# Editing an antibody against the PX domain of sorting nexin-16

The target is the PX domain of rat sorting nexin-16: DRPSTPTILGYEVMEERAKFTVYKILVKKSPEESWVVFRRYTDFSRLNDKLKEMFPGFRLALPPKRWFKDNYNADFLEDRQLGLQAFLQNLVAHKDIANCLAVREFLCLDDPPG

The starting antibody Fv, numbered sequentially along each chain, is: VH: QVQLQESGPGLVKPSETLSLTCTVSGFSDIGGLDHWVRQAPGKGLEWLGVISPGGGTDYNTPFTSRLTISVDTSKNQFSLKLSSVTAADTAVYYCARGGPRTFNHWGQGTLVTVSS VL: EIVLTQSPDFQSVTPKEKVTITCRASQSVQIFLHWYQQKPDQSPKLLIKHMKKLMSGIPSRFSGSGSGTDFTLTINSLEAEDAATYYCQQAYSIPATFGQGTKLEIK

Predicted structure:
């Protein structure tokens, strides 16, 4: 009753008023049912903040925040993707965390896109 | 292929300013960050600071009052100035290029001795 | 700052044997732990990025593993050319810091 580890397929650098990066996350509910959600680093940060409140004494580590505001270097973004993937692995490894409302909303488990 | 080469005086008097330049040739990563790292004789590695292509810097805490890193993009060079040196600053100084805290490419290093 | 403590400081090893070097961080660095090799009179060379990613051109006898605070570099069948000092380095928080080094010599 825990979802399999979501897989980050990659990222895209987007530009509206300023540049930002979105990560493409494959969520698999079953072998035949999967979908993609797009999430920014700040979405992960918000999720982690909610988890810290809901599970006091259990902590998940995020990859480091951006150190230079205009650094969209591919090595940095790839490094961050690996750290976010590790965060997702640890997220679903704990049953109560994996099934909480905040995580279900983050992965769109009750309302898949499409 | 990126190559880095340190240059500058090998001997500096106490209380004076140590000044080194790193010349970068070959371009494999335009967005790379440039670092200075040093190694006292027989000792381990110590990160000094970093400069980004846009000129932003960050320095290791003990050096914030003494260290300046700068870049001259017209010459493909970046430099280090360390003021008020003592014998404790004797080391091999390396320049390096890589990510924010990853050192993918290193110069060959240059020994700087602080002595009267 | 994050302190990295390596073990052992020195190891004398017979060729073809397995070598294990450990690195312990004073706090979690997640996956952001790198390994460097420095041969005598040479600059350091990046071997392993992010705990376990082997850099291009590095022999497959090198591998890395770990968990947040405890990391291991393994050389599965030591070659004479592997005699060097090995450093771990954390890339998680400023300032970047290195372990004190582990010197490997061939018996």
């Amino acid at each position: 009753d825990r979802p399999s580890t979501p897989t980050i397929l990659g990222y895209e650098v987007m530009e509206e008023r300023a540049k930002f990066t979105v990560y493409k996350i494959l969520v698999k509910k079953s072998p035949e049912e999967s979908w993609v959600v797009f999430r920014r680093y700040t979405d992960f940060s918000r999720l982690n903040d909610k988890l810290k409140e809901m599970f006091p004494g259990f902590r998940l580590a995020l990859p480091p925040k951006r150190w230079f505001k205009d650094n969209y270097n591919a090595d940095f973004l790839e490094d961050r993707q690996l750290g976010l993937q590790a965060f997702l692995q640890n997220l679903v490894a704990h049953k109560d965390i994996a099934n909480c409302l905040a995580v279900r909303e983050f992965l769109c488990l009750d309302d898949p896109p499409g | 292929q990126v190559q880095l080469q340190e240059s500058g005086p090998g001997l500096v008097k106490p209380s004076e300013t140590l000044s080194l330049t790193c010349t970068v040739s070959g371009f494999s990563d335009i967005g790379g960050l440039d670092h200075w790292v040093r190694q006292a004789p027989g000792k381990g590695l110590e990160w000094l600071g970093v400069i980004s292509p846009g000129g932003g810097t960050d320095y290791n805490t003990p050096f914030t009052s003494r260290l300046t890193i700068s870049v001259d993009t017209s010459k493909n060079q970046f430099s280090l100035k360390l003021s008020s040196v003592t014998a404790a600053d004797t080391a091999v100084y390396y320049c390096a290029r890589g990510g924010p805290r990853t050192f993918n490419h290193w110069g060959q290093g240059t020994l700087v001795t602080v002595s009267s | 700052e994050i302190v990295l403590t390596q073990s052992p400081d020195f190891q004398s090893v017979t060729p073809k044997e397995k070598v294990t070097i450990t690195c312990r961080a004073s706090q979690s660095v997640q996956i952001f732990l790198h390994w460097y090799q420095q041969k005598p009179d040479q600059s350091p060379k990046l071997l392993i990025k992010h705990m376990k990613k082997l850099m291009s051109g590095i022999p497959s006898r090198f591998s890395g593993s770990g968990s947040g605070t405890d990391f291991t570099l393994t050389i599965n069948s030591l070659e004479a050319e592997d005699a060097a000092t090995y450093y771990c380095q954390q890339a998680y928080s400023i300032p970047a810091t290195f372990g004190q080094g582990t010197k490997l010599e061939i018996k």

All structures and outcomes here are computed predictions, untested by experiment.

## The heavy-chain loops and the target's aromatic residues

Carrying heavy-chain P100R, the binder is predicted to attach more firmly than the starting design. The proline, in CDR-H3, rests against target W67. Arginine instead reaches target F76 and forms a salt bridge with target D79, so its length and positive charge probably suit this acidic helix. This first round sets the running best.

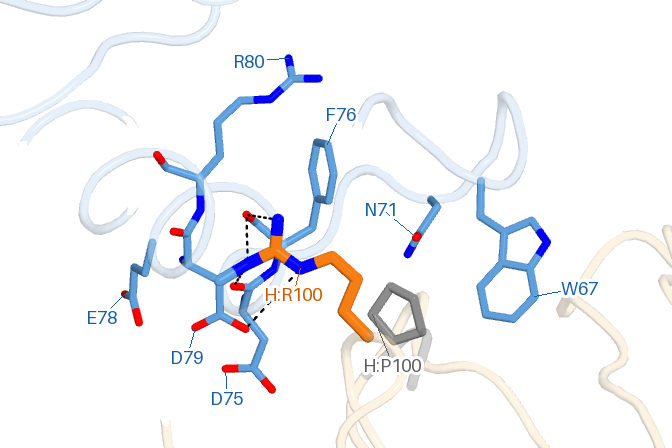
Heavy-chain P100R, with the old side chain gray, the new one orange, and target residues including W67, F76 and D79 blue. Throughout, dashed lines are the polar contacts of just the one model drawn; the text counts only contacts that most of the models share.

After heavy-chain L33F and light-chain F32M in round 2, the predicted interface is far less stable. The CDR-H1 leucine contacts target W67, F68 and N71, while the CDR-L1 phenylalanine covers target P63, P64, D79 and G83. The variant cannot be placed reliably, and neither edit can be singled out. Both are dropped.

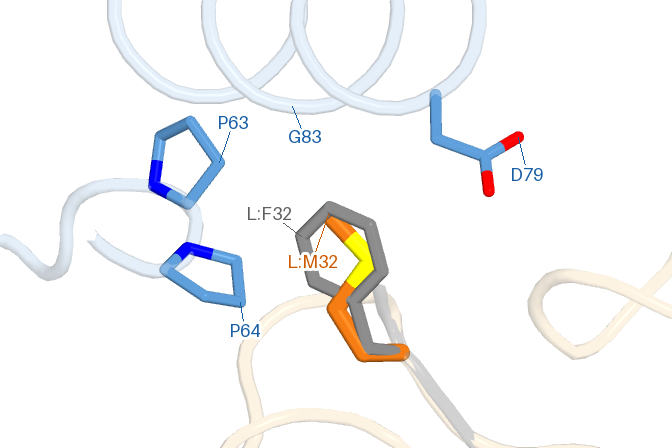
Light-chain F32M with target P63, P64, D79 and G83.

With heavy-chain L33D applied in round 3, predicted binding is roughly maintained. Aspartate gives up the leucine's packing and only grazes target F68, while heavy-chain R100 gains contact with that ring. The leucine therefore seems dispensable, but the running best stays unchanged.

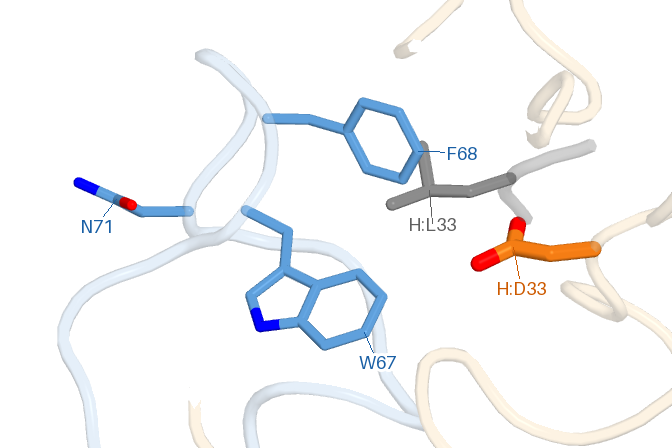
Heavy-chain L33D with target W67, F68 and N71.

The computed verdict on round 4, heavy-chain L33N with light-chain Q30L, is worsened binding. Asparagine finds no lasting contact. The new leucine lies against target A61, L62 and P63 but lacks glutamine's hydrogen bonds to the backbone of target A61 and G83. Either loss could matter, and neither edit is kept.

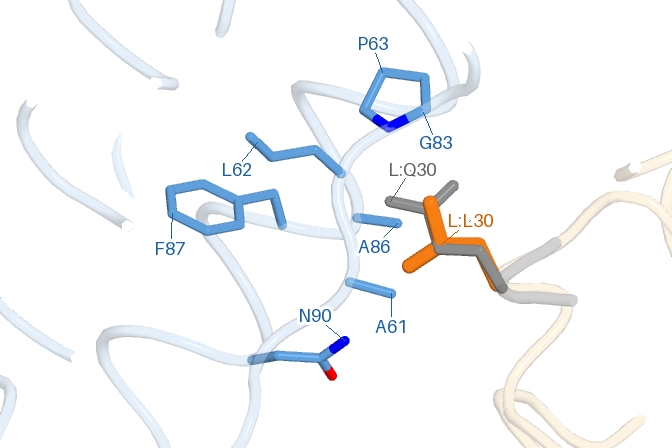
Light-chain Q30L with target A61, L62, P63 and G83.

For heavy-chain S52Y in round 5, the bottom line is little change in predicted binding. Both side chains touch target F68 from CDR-H2. Serine's hydrogen bond to target D70 disappears, perhaps offset by gains such as a salt bridge from heavy-chain R101 to target D79. Serine stays.

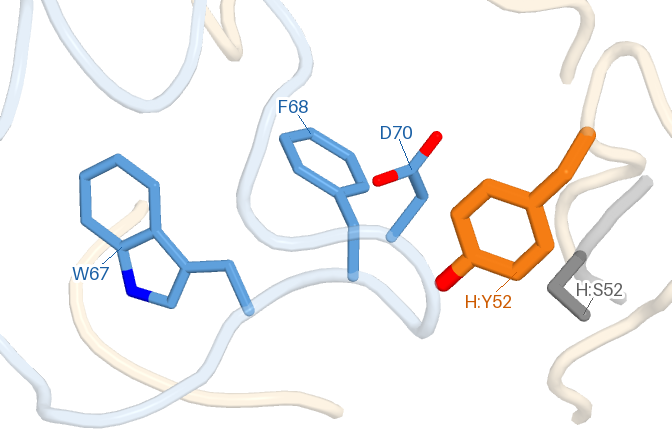
Heavy-chain S52Y with target W67, F68 and D70.

Carrying heavy-chain P53K and G56E plus light-chain Q30L in round 6, the binder is expected to attach more firmly. Heavy-chain K53 makes no steady contact, where proline brushed target D70. Heavy-chain E56, replacing a glycine that hardly reached target F68, lies against target F68 and K69 and hydrogen-bonds to the latter's backbone. Light-chain L30 trades hydrogen bonds for broader packing that adds target L62 and A86. These two look the likelier contributors, but all three edits advance together.

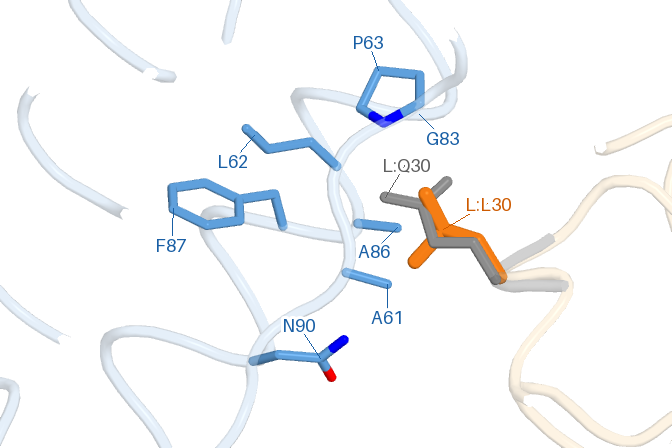
Light-chain Q30L with target A61, L62, P63, G83 and A86.

## The light chain against target L62 to P64 and D79

The modelled interface after light-chain H50K, in round 7, is far less stable. The CDR-L2 histidine touches target D79, and lysine keeps that contact while adding a salt bridge. The contacts do not explain the drop, a reminder that a new charge pair guarantees nothing. Histidine stays.

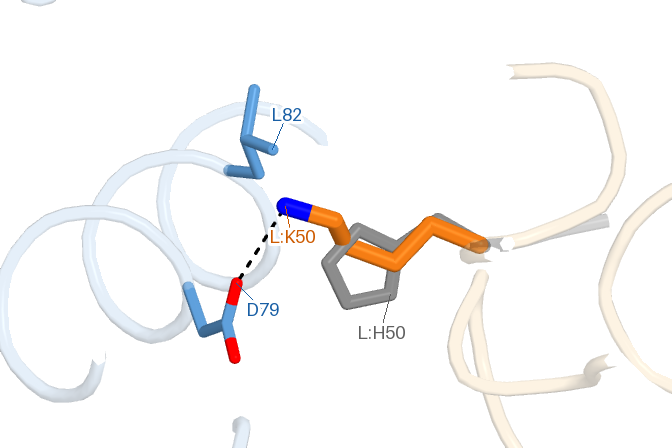
Light-chain H50K with target D79 and L82.

With light-chain Y92F and I94L applied in round 8, predicted binding is greatly reduced. In the running best, the CDR-L3 tyrosine lies along target L62 to P64 and hydrogen-bonds to the L62 backbone, while the isoleucine meets target W67. Losing the tyrosine hydroxyl is a possible cause, but the variant gives no dependable pose to inspect and is discarded.

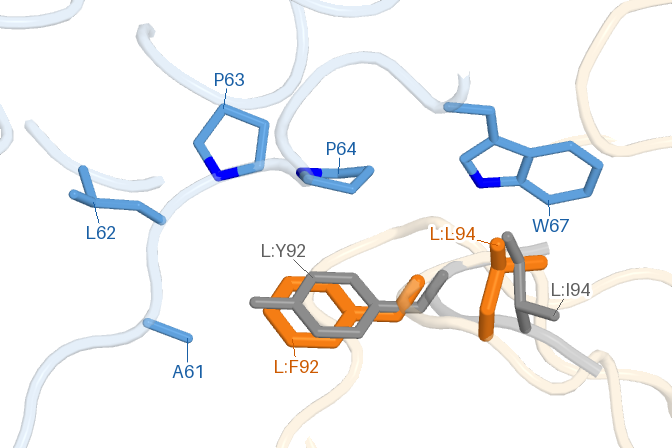
Light-chain Y92F and I94L with target L62, P63, P64 and W67.

The computed verdict on light-chain F32R, in round 9, is much worse binding, and the edit is rejected. Without the ring that covers target P63, P64, D79 and G83, no convincing binding position emerges. A flat, nonpolar face probably fits the prolines and glycine better than a flexible, charged chain.

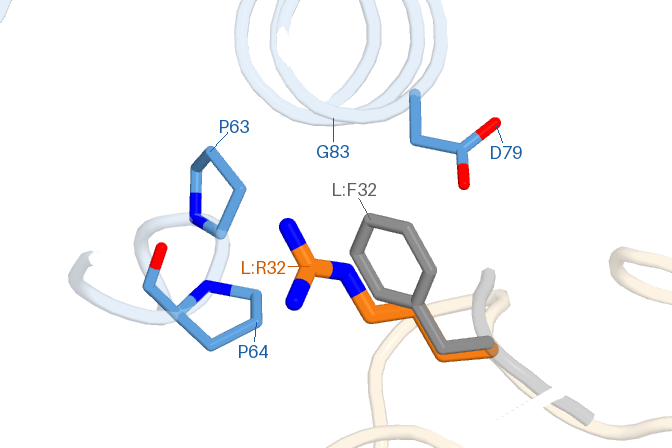
Light-chain F32R laid onto the earlier design's pose, with target P63, P64, D79 and G83.

## Around target P64, W67 and F68

Round 10, heavy-chain D58S, comes down to essentially unaffected binding in the prediction. The CDR-H2 aspartate sits against target F68, whereas the smaller serine only skims it. That packing seems to contribute little, and the running best stands.

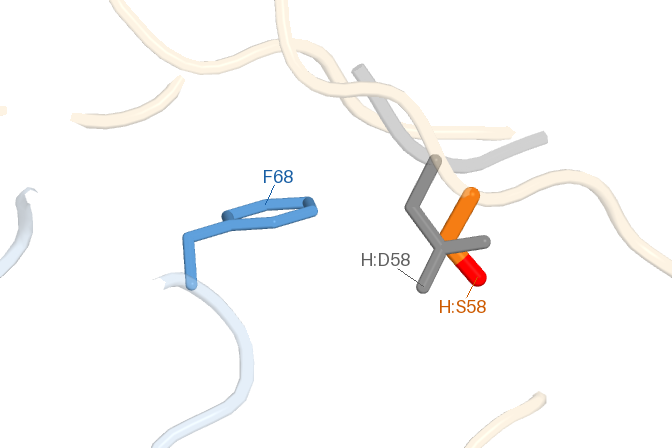
Heavy-chain D58S with target F68.

Carrying heavy-chain G32H and G54K plus light-chain Y92F in round 11, the binder is predicted to attach less firmly. Neither heavy-chain position holds a contact before or after. The phenylalanine still meets target L62 and P64 but loses the backbone hydrogen bond, again casting suspicion on the missing hydroxyl without isolating it. None is kept.

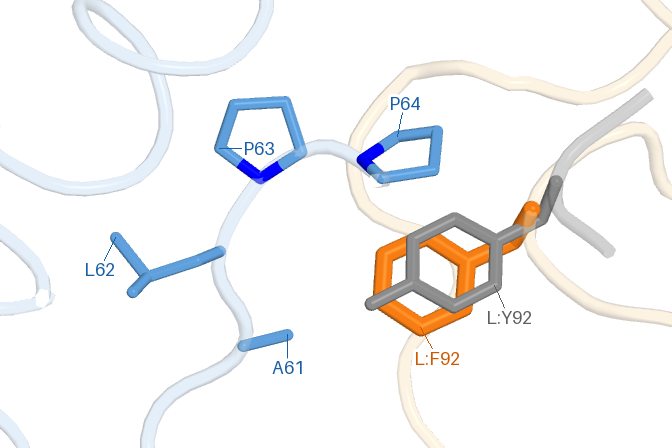
Light-chain Y92F with target A61, L62, P63 and P64.

After heavy-chain D58K in round 12, the interface is predicted to be more stable. Lysine touches target F68 as aspartate did, and heavy-chain G31 and R101 gain contacts with target N73 and P64, respectively. Since removing the negative charge with serine changed little, the benefit may come from lysine's long chain or positive charge. It joins the running best.

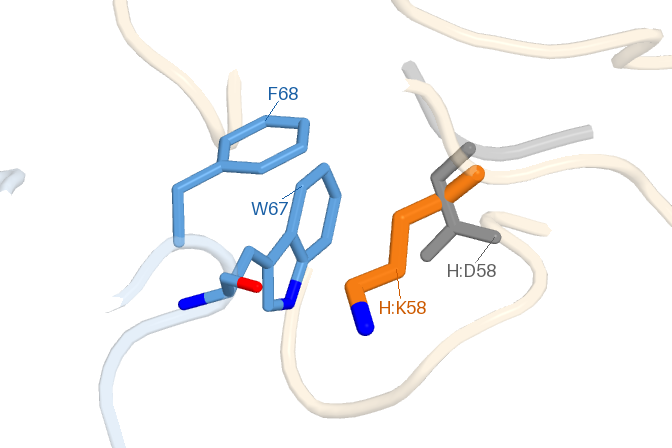
Heavy-chain D58K with target W67 and F68.

## CDR-H3, CDR-L3 and their neighbours

With heavy-chain G99K and light-chain I94L applied in round 13, predicted binding is enhanced. Glycine scarcely reaches target D75, but lysine lies against it and forms a salt bridge. Leucine preserves isoleucine's contact with target W67. The charge pair is the more visible explanation, though the effects are not separated. Both edits carry forward.

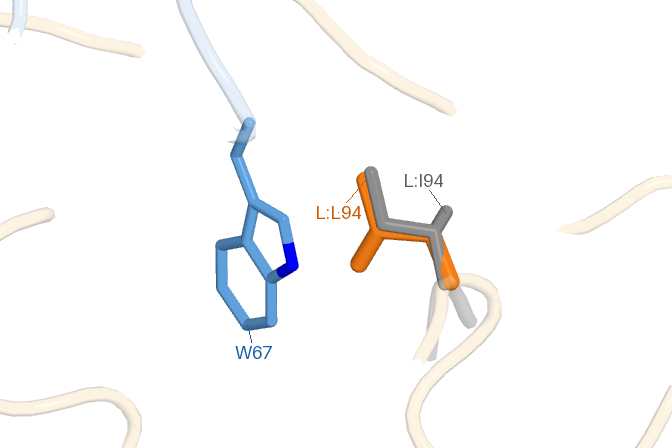
Light-chain I94L with target W67.

The computed verdict on round 14, heavy-chain V50F and R101Q, is worsened binding. Phenylalanine meets target F68 just as valine does. Glutamine loses arginine's packing against target P64 and W67 and its hydrogen bond to the target K65 backbone. Vacating that surface may be the cost, and both edits are dropped.

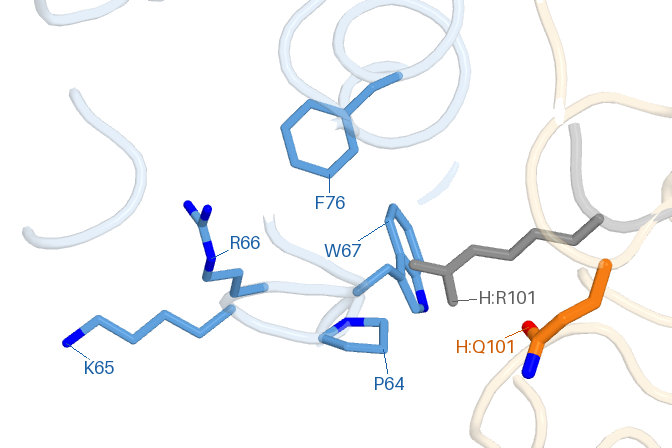
Heavy-chain R101Q with target P64, K65 and W67.

The bottom line on round 15, heavy-chain I51V and R100L with light-chain Y92V, is poorer predicted binding. Heavy-chain position 51 has no steady contact either way. Leucine touches target F76 but forfeits arginine's salt bridges to target E78 and D79. Light-chain V92 retains only target P64, losing the backbone hydrogen bond. Either polar loss could be responsible, and the running best stands.

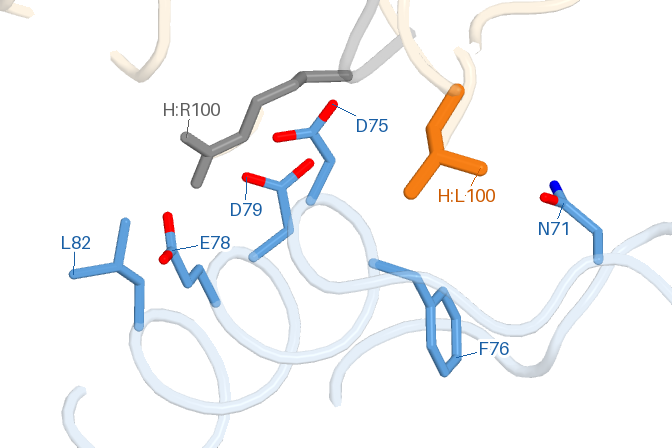
Heavy-chain R100L with target D75, F76, E78 and D79.

Carrying heavy-chain L33D and R101L in round 16, the binder is expected to attach more firmly. Aspartate gives up packing against target W67 and F68, only brushing the latter. The new leucine keeps just target W67 among arginine's partners. Heavy-chain L33D alone was neutral in an earlier design, so a nonpolar neighbour for the tryptophan may be what helps. Both edits are kept.

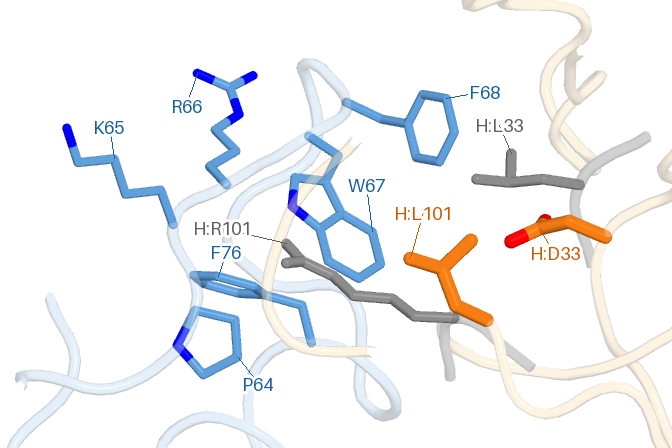
Heavy-chain R101L and L33D with target P64, K65, W67 and F68.

After light-chain F32R, A91M and Y92T in round 17, the modelled interface is far less stable. Arginine forms a salt bridge with target D79, and methionine meets target W67 more fully than alanine. However, most of the aromatic packing disappears, along with the hydrogen bond to target L62 and the bridge from heavy-chain K99 to target D75. These losses probably outweigh the gains, and the edits are rejected.

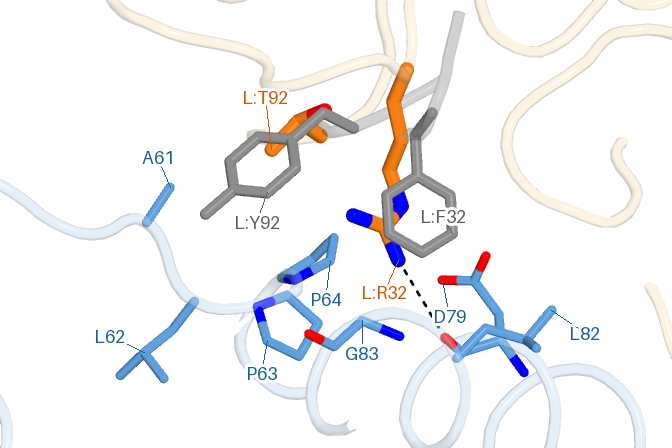
Light-chain F32R and Y92T with target L62, P63, P64, D79 and G83.

## The whole interface

The overall best comes from round 16 and is predicted to bind far better than the start, with a confidently modelled interface. It carries heavy-chain L33D, P53K, G56E, D58K, G99K, P100R and R101L, plus light-chain Q30L and I94L.

Its sequence is: VH: QVQLQESGPGLVKPSETLSLTCTVSGFSDIGGDDHWVRQAPGKGLEWLGVISKGGETKYNTPFTSRLTISVDTSKNQFSLKLSSVTAADTAVYYCARGKRLTFNHWGQGTLVTVSS VL: EIVLTQSPDFQSVTPKEKVTITCRASQSVLIFLHWYQQKPDQSPKLLIKHMKKLMSGIPSRFSGSGSGTDFTLTINSLEAEDAATYYCQQAYSLPATFGQGTKLEIK

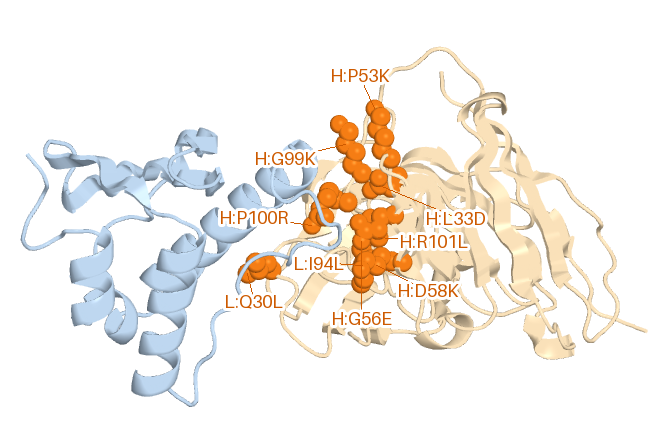
The final complex, with the target pale blue, the binder pale orange, and side chains that differ from the start as orange spheres.

The predictions favor long, positive side chains at heavy-chain 99 and 100, facing target D75 and D79. Target W67 is well served by leucines at heavy-chain 101 and light-chain 94. Target F68 sits among heavy-chain V50, S52, E56 and K58, with lysine preferred at 58 and the glutamate also bonding to the target backbone.

On the light chain, they favor phenylalanine at 32 over target P64 and G83, and tyrosine at 92, apparently for both its ring and its hydrogen bond to target L62. Leucine at light-chain 30 fits the small target residues A61, G83 and A86.

They argue against replacing either light-chain aromatic, or surrendering the salt bridge at heavy-chain 100 or the packing at heavy-chain 101. Positive charge near target D79 also needs the proper position: it improves predicted binding from heavy-chain 100, but sharply reduces it as arginine at light-chain 32 or lysine at light-chain 50.